# Substitutions in a helical minibinder against a lipocalin-like protein

The starting design was a helical minibinder of 94 residues, modelled against a lipocalin-like domain-containing protein from Pseudomonadota. All structures and binding effects described here were computed, and none was measured.

Target sequence: MFFNTKPNPANFSRTLVGEWHADTLSGDVRGEITAIFNTDGSYMTRNQMEIRGVPADPVTQTGRYRVEAVDKHRFKLFTIDENGQPLSTTVRSFVDRNTMLNEVGRITFKRVEQAQQPLF

Starting design: MRERARRAIERIERKLDRKEEDADDEDKEAIEEMRAYLREFRAFVDDPAFSDPRVLAKLEEYLEELAEETEKDSPAAAREAVMGKYSKLRSRLA

Here is the predicted structure of the unmutated complex.
């Protein structure tokens, strides 16, 4: 049984690594977001929006990311597209190691657990 | 500047009001869906956490394009444009 380290500025980048899922609902617009951050600094997101049952086409974004601590609880996430052009800077925080907030849009991401099972 | 984005949203809303006067039920539904997306654009414009100037500039660009498309396109086509641009904005921020 491994003990979880609470997120802190020294581990924000490591804590971010993995797959995350968010469901959003604002007014009549519903969204579903998958975000994957890799140890090599690459990332991918896929978002699917809909309103009143009418879906928009999914949008997939890939690129690179960088993390910069702001304070004990928050960090900036910088994203860059495949051509090296900045996409956005957002402020994030971890509620715990499995729950991340994007302050822009007040989006809550939950970690998608990966099955890492030894044979027993 | 957020004010230009707010004015663009207001222009789009006025164009939708005019189109709705003569719209059939299907077009009225498309217009209401566009209004729902515009409310979400406004929520971002008014959100202090939404402060990246490059993203704000892109948002303003999208809204100006939507104002033109809303004027000249059918409600169904304009709805597709609003959905697409909103999805692209959210992708930048995801």
């Amino acid at each position: 049984m491994f003990f979880n380290t609470k997120p802190n500025p020294a581990n924000f980048s490591r804590t971010l690594v993995g797959e995350w899922h968010a469901d959003t609902l604002s007014g009549d617009v519903r969204g579903e977001i998958t975000a994957i951050f890799n140890t090599d600094g690459s990332y991918m997101t896929r978002n699917q929006m809909e309103i009143r049952g009418v879906p928009a086409d999914p949008v997939t974004q890939t690129g690179r990311y960088r993390v910069e601590a702001v304070d004990k609880h928050r960090f900036k996430l910088f994203t860059i597209d495949e051509n090296g052009q900045p996409l956005s800077t957002t402020v994030r925080s971890f509620v715990d190691r499995n729950t991340m907030l994007n302050e822009v849009g007040r989006i809550t991401f939950k970690r998608v657990e990966q099955a890492q099972q030894p044979l027993f | 500047m957020r004010e230009r984005a707010r004015r663009a949203i207001e222009r789009i809303e006025r164009k939708l009001d005019r189109k709705e006067e003569d719209a059939d039920d299907e077009d009225k539904e498309a217009i209401e869906e566009m209004r729902a997306y515009l409310r979400e654009f406004r929520a971002f414009v008014d959100d202090p956490a939404f402060s990246d100037p490059r993203v704000l500039a892109k948002l303003e660009e999208y809204l100006e394009e939507l104002a033109e498309e809303t004027e000249k396109d059918s409600p169904a086509a304009a709805r597709e444009a609003v959905m697409g641009k909103y999805s692209k904005l959210r992708s930048r921020l995801a």

The binder lay mostly across the target's strands. Its helix 2 covered target Val29 and Ile51, and the following loop passed target Val104. Helix 3 met target Pro86 and Ser88, while helix 4 ran over target Met49 and Val59, leaving the C-terminus beside target Thr45. Substitutions always refer to the binder, and each mutant was built from, and compared with, the best design so far.

## The C-terminus and the loop after helix 2

The first mutant combined A36G and A94L. Ala36 in helix 2 had rested on target Ile51, and the terminal Ala94 had touched target Thr45, with a backbone hydrogen bond to target Arg92. The predicted effect was positive, and both substitutions were carried forward. Leu94 kept those contacts and added target Ile33 and Asn47, while Gly36 only grazed the surface. Better filling of the space around the terminus is a plausible reason, although the glycine may have contributed.

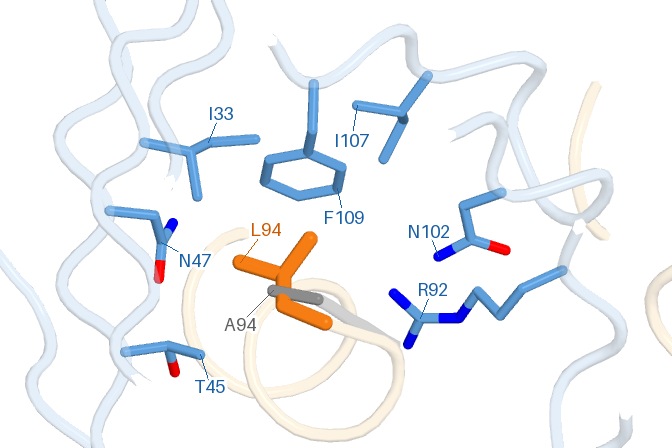
A94L near target Ile33, Thr45 and Asn47, with the old side chain gray, the new one orange and target residues blue. These views use one predicted model apiece and draw its polar contacts as dashes; the text goes by what most predictions agree on, which may be fewer bonds.

A49L and D52E changed the loop, where Ala49 lay against target Val104 and Asp52 hydrogen-bonded to the backbone of target Thr89. This mutant was inferior by the score. Leu49 shifted to target Glu103, and Glu52 touched target Ser88 without making the hydrogen bond. The extra methylene may have carried the carboxylate past its partner.

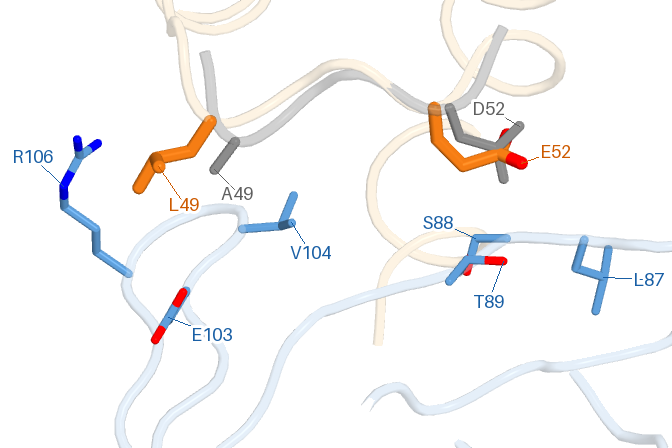
A49L and D52E near target Ser88, Thr89, Glu103 and Val104.

Next came A49R with L94F, replacing the alanine on target Val104 and the leucine on target Ile33, Thr45 and Asn47. The pair was predicted to be strongly deleterious. Arg49 put a positive charge beside target Arg106, which lost its salt bridge to binder Asp47. Phe94 reached target Ile33 and Ile107 but gave up the terminal hydrogen bond. Charge repulsion and a displaced terminus could both have mattered.

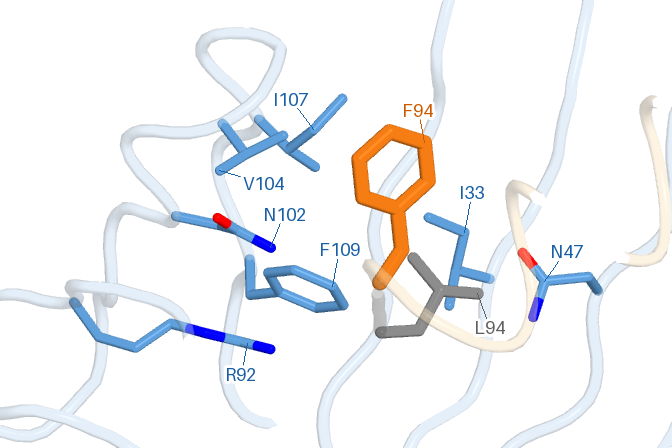
L94F near target Ile33, Arg92 and Ile107.

A49P and L94A altered the same two sites, beside target Val104 and Ile33 respectively. They were predicted to diminish binding. Pro49 still touched target Val104, and Ala94 kept the hydrogen bond and target Ile33 but no longer met Thr45 or Asn47. That fits a benefit from leucine's size, though proline could also have strained the loop.

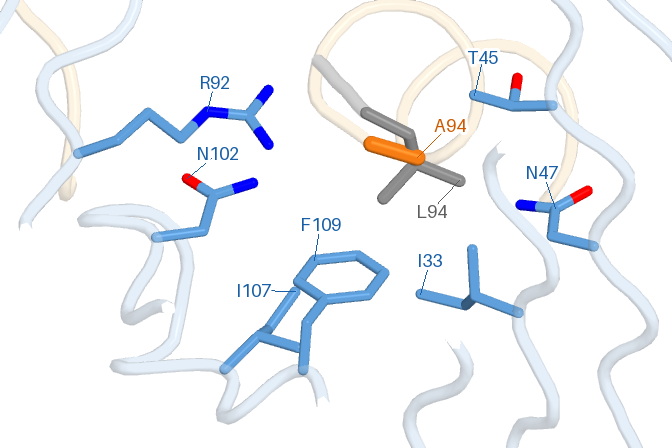
L94A near target Ile33, Thr45 and Asn47.

## Helices 2 and 4 and the loop at the strands' edge

R90A removed a helix 4 side chain that lay on target Met49, and L94F accompanied it in place of the terminal leucine by target Thr45. The predicted effect was strongly negative. Ala90 hardly reached the target, while Phe94 spread over target Ile33, Met49, Val104 and Ile107. Both phenylalanine mutants had lost the hydrogen bond to target Arg92, suggesting that the ring did not fit where leucine sat.

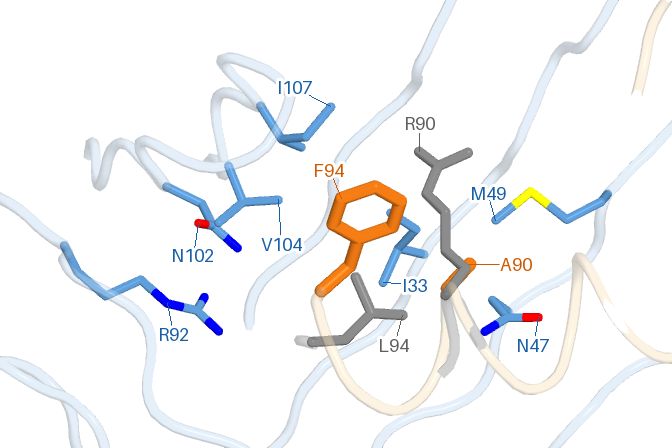
L94F and R90A near target Ile33, Met49, Val104 and Ile107.

In the E32M and R90E mutant, the outgoing Glu32 had only brushed target Arg52, and Arg90 had covered target Met49. It was far inferior by the score. Met32 settled against target Arg52, and Glu90 kept the methionine contact while hydrogen-bonding to target Asn47. These contacts do not explain the result, though holding a carboxylate near nonpolar residues may have been costly.

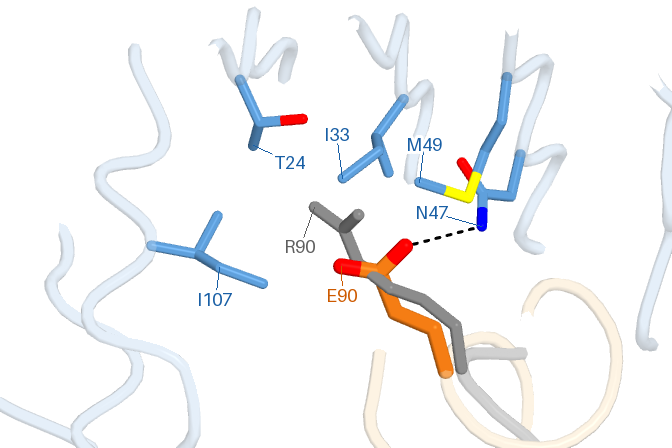
R90E near target Ile33, Asn47 and Met49.

E33Y and Y86R replaced Glu33, which lay along target Ile51 and Val54, and Tyr86, which leaned on target Met49. Together they were predicted to diminish binding sharply. The mutant could not be placed reliably on the target, so its contacts are unknown. Trading an aromatic ring for a charge beside methionine is one possible cause.

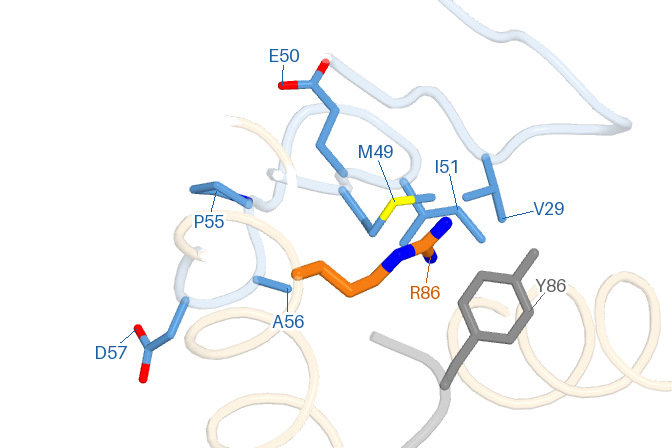
Y86R, laid onto the earlier design's pose, near target Val29, Met49 and Ile51.

G36T and A49Y enlarged two small residues: the glycine skimming target Val29 and Ile51, and the alanine on target Val104. The combination was predicted to be deleterious. Thr36 met target Ile51 and Tyr49 covered target Glu103 and Val104, but the salt bridges from binder Arg39 to target Asp28 and from binder Asp47 to target Arg106 disappeared. The branched threonine may have nudged helix 2 out of place.

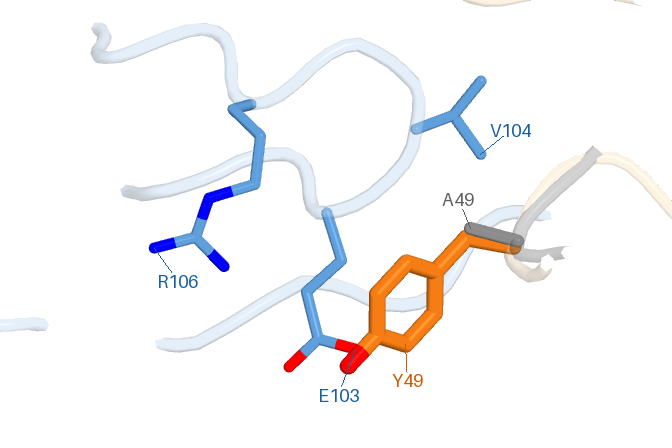
A49Y near target Glu103, Val104 and Arg106.

D52S shortened the residue bonded to the backbone of target Thr89, while S91A removed the hydroxyl from a residue touching target Val59. Their predicted effect was negative. Ala91 kept its contact, but Ser52 scarcely reached target Ser88 or Thr89, making the missing hydrogen bond the likelier cause.

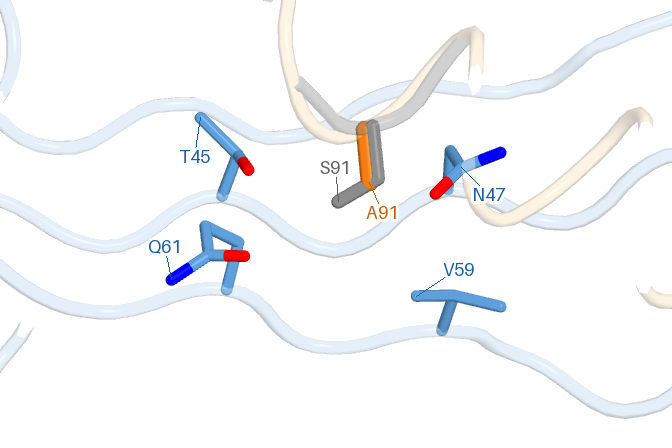
S91A near target Thr45, Asn47, Val59 and Gln61.

E33K reversed a charge over target Ile51 and Val54, and F50L replaced a ring that only grazed target Val104. The mutant proved inferior by the score. Both new residues touched much the same surface as before, so their contacts offer little explanation. Lys33 may have been unwelcome near target Arg52, or Phe50 may have supported the binder's own fold.

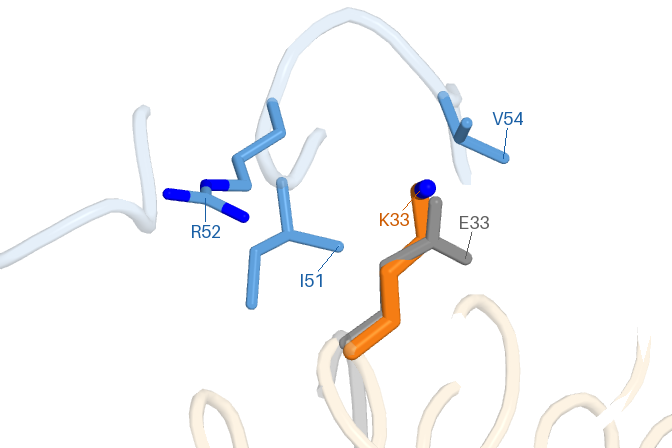
E33K near target Ile51, Arg52 and Val54.

Y37N and S87I followed. Tyr37 had covered target Val29 and Ile51, whereas Ser87 had made only glancing contacts around target Asn47, Met49 and Val59. The pair was predicted to be highly deleterious. Ile87 pressed against target Met49, Ile51 and Val59, but Asn37 nearly lost touch, and binder Glu33 slid toward target Arg52. Uncovering the nonpolar patch, crowding it with isoleucine, or both could account for this.

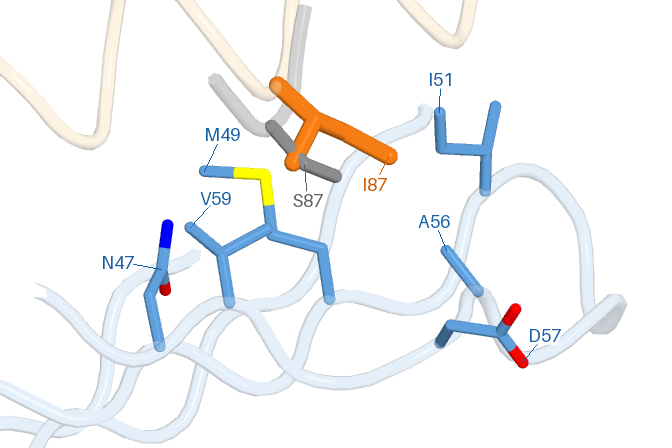
S87I near target Met49, Ile51 and Val59.

A49N and R90F changed the residues on target Val104 and Met49, respectively. This mutant was predicted to be neutral and was not kept. Asn49 made little contact, while Phe90 extended across target Ile33, Met49 and Ile107. A ring therefore seemed acceptable on this nonpolar surface, though any gain may have been offset in the loop, where Asp47 lost its salt bridge.

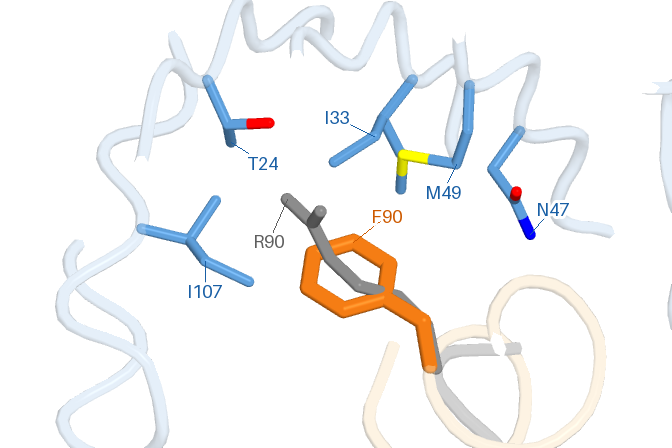
R90F near target Ile33, Met49 and Ile107.

## The rim of the interface

F44L and E60L lay away from the main contacts. Phe44 in helix 2 had only skimmed target Val104 and Gly105, and Glu60 in helix 3 had no lasting contact with the target. They were predicted to boost binding, and both joined the best design so far. Neither leucine added a contact, but binder Asp47 now hydrogen-bonded to the backbone of target Gly105, and binder Ala49 touched target Glu103. Those shifts had also appeared in inferior mutants, so the cause is unclear and may lie in the binder's internal packing.

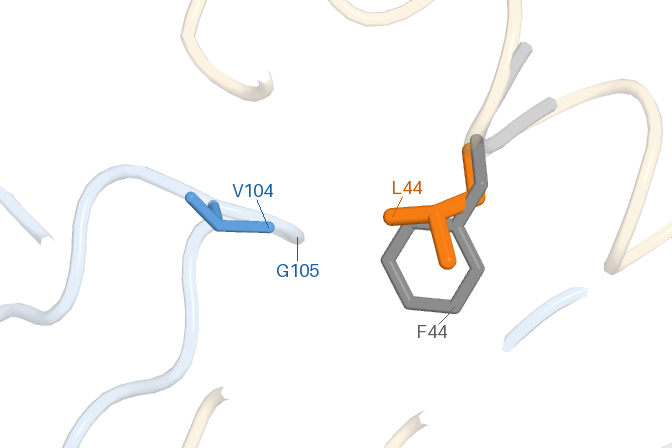
F44L near target Val104 and Gly105.

E40D shortened the glutamate that hydrogen-bonded to target Ser26 and lay on Val29, while D47L removed the aspartate bonded to target Gly105. The predicted effect was negative and large. Asp40 swapped target Ser26 for a salt bridge to target Arg52, Leu47 hardly touched anything, and binder Asp52 also lost its hydrogen bond. The new salt bridge apparently could not replace these polar anchors.

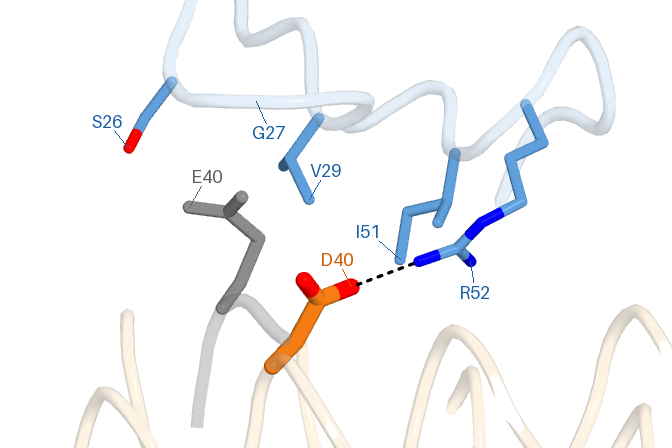
E40D near target Ser26, Val29 and Arg52.

E40D was then paired with R90A, altering the partners of target Ser26 and Met49. This mutant was inferior by the score. Asp40 bonded to the backbone of target Asp28 and Val29, which brought it close to the negative charge of Asp28, and Ala90 largely withdrew from the surface. Aspartate missed target Ser26 in both mutants, suggesting that the bond needed glutamate's reach.

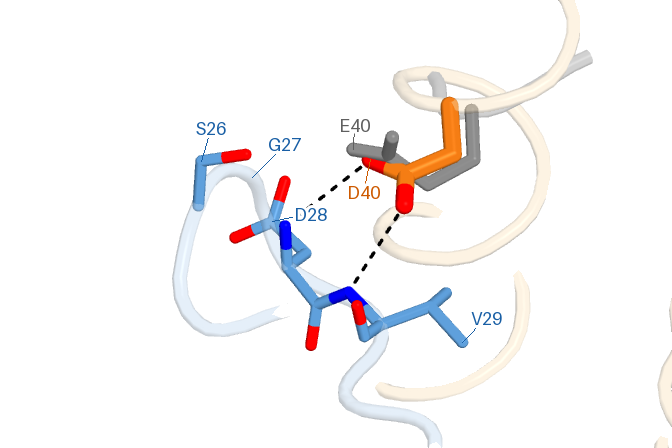
E40D near target Ser26, Asp28 and Val29.

## The loop and the end of helix 4

A49Y and S91A were combined at the sites touching target Glu103 and Val104 and target Val59, respectively. They were predicted to leave binding about unchanged and were not carried forward. Tyr49 kept both loop contacts, and Ala91 sat more loosely. This apparent tolerance points toward G36T and D52S as the costs in the earlier pairings, although the background had since changed.

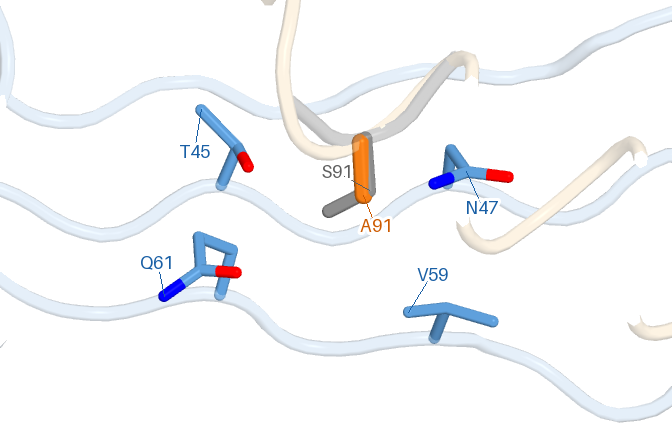
S91A near target Thr45, Asn47, Val59 and Gln61.

D52E and M83L replaced Asp52, which touched target Ser88 and bonded to Thr89, and Met83, which rested on target Ala56. A large drop in binding was predicted. Leu83 kept its contact, but Glu52 again failed to form the hydrogen bond, and binder Asp47 and Ala49 lost their hold on the target. The longer side chain may have unseated the loop, though M83L could share the responsibility.

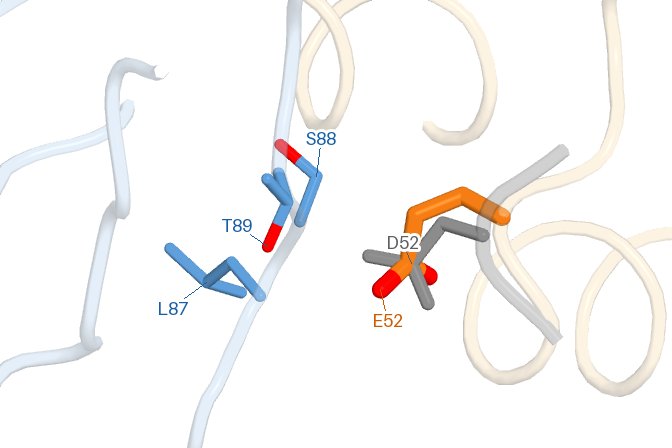
D52E near target Leu87, Ser88 and Thr89.

D52I took the carboxylate away from target Thr89, and R54K replaced the helix 3 arginine lying on target Pro86. The two were predicted to be deleterious. Ile52 touched target Ser88 and Thr89, but its side chain could not hydrogen-bond, and Lys54 only brushed the proline. Binder Asp47 and Ala49 again lost their contacts, consistent with Asp52 positioning the loop.

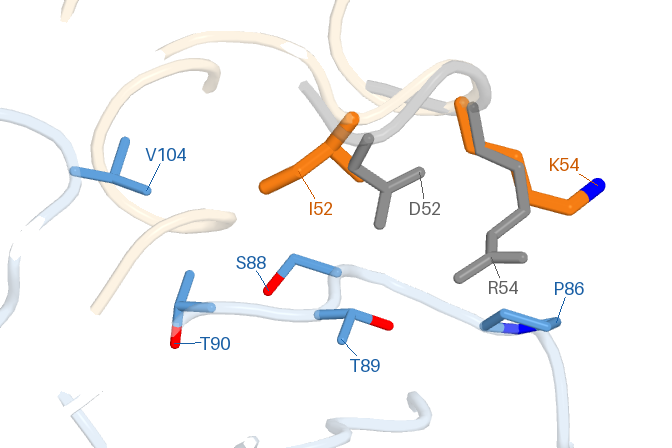
D52I and R54K near target Pro86, Ser88 and Thr89.

M83L and L93Q changed the methionine on target Ala56 and the leucine whose backbone bonded to target Asn102. The mutant was much inferior by the score. Both interactions survived, and Gln93 also touched target Thr90 and Val104, so lost contacts do not explain the outcome. Burying a polar amide may have been costly, but M83L had now appeared in two large predicted losses.

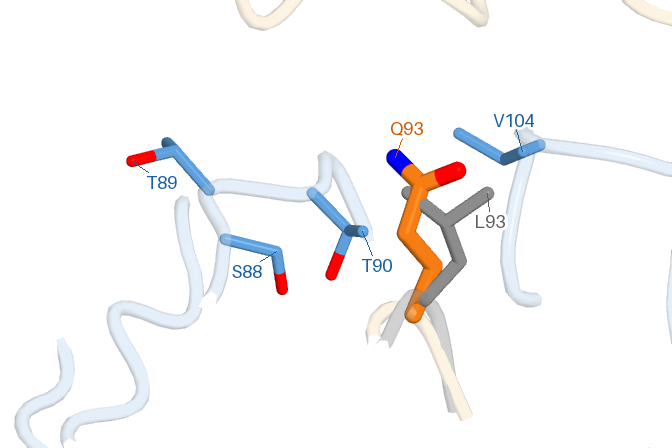
L93Q near target Ser88, Thr90 and Val104.

## The interface as a whole

The best design overall carried A36G, F44L, E60L and A94L. It was far superior to the starting design by the score, and its interface was predicted with confidence.

Final design: MRERARRAIERIERKLDRKEEDADDEDKEAIEEMRGYLREFRALVDDPAFSDPRVLAKLLEYLEELAEETEKDSPAAAREAVMGKYSKLRSRLL

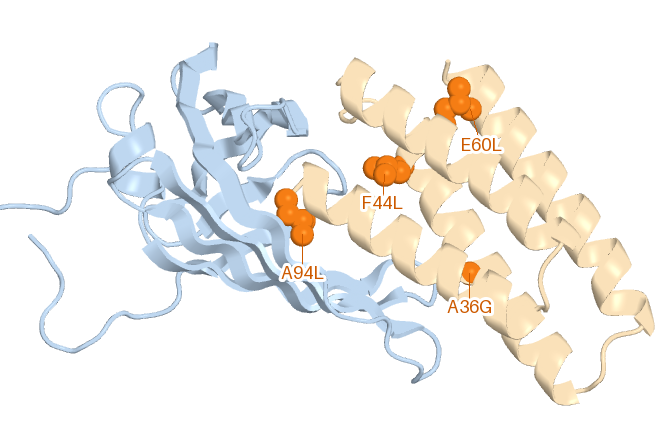
The final complex, with the target pale blue, the binder pale orange and side chains that differ from the start as orange spheres.

Because substitutions came in pairs, individual preferences remain inferences. The predictions favor a medium-sized aliphatic residue at binder position 94, where leucine met target Ile33, Thr45 and Asn47 while keeping the backbone bond to target Arg92. They also favor substantial side chains over the nonpolar patch at target Val29, Met49 and Ile51: tyrosines at binder positions 37 and 86, and arginine or phenylalanine at 90.

Around that patch, the predictions favor acidic residues of the right length, with binder Glu40 reaching target Ser26, Asp47 reaching the Gly105 backbone and Asp52 reaching the Thr89 backbone. Binder Glu33, Met83 and Leu93 are best retained, as are Gly36 and the leucines at 44 and 60, while positions 49 and 91 appeared to allow some variation. The changes to avoid are phenylalanine at 94, alanine or glutamate at 90, a positive charge facing target Arg106, and any substitution that gains surface contact at the expense of those hydrogen bonds.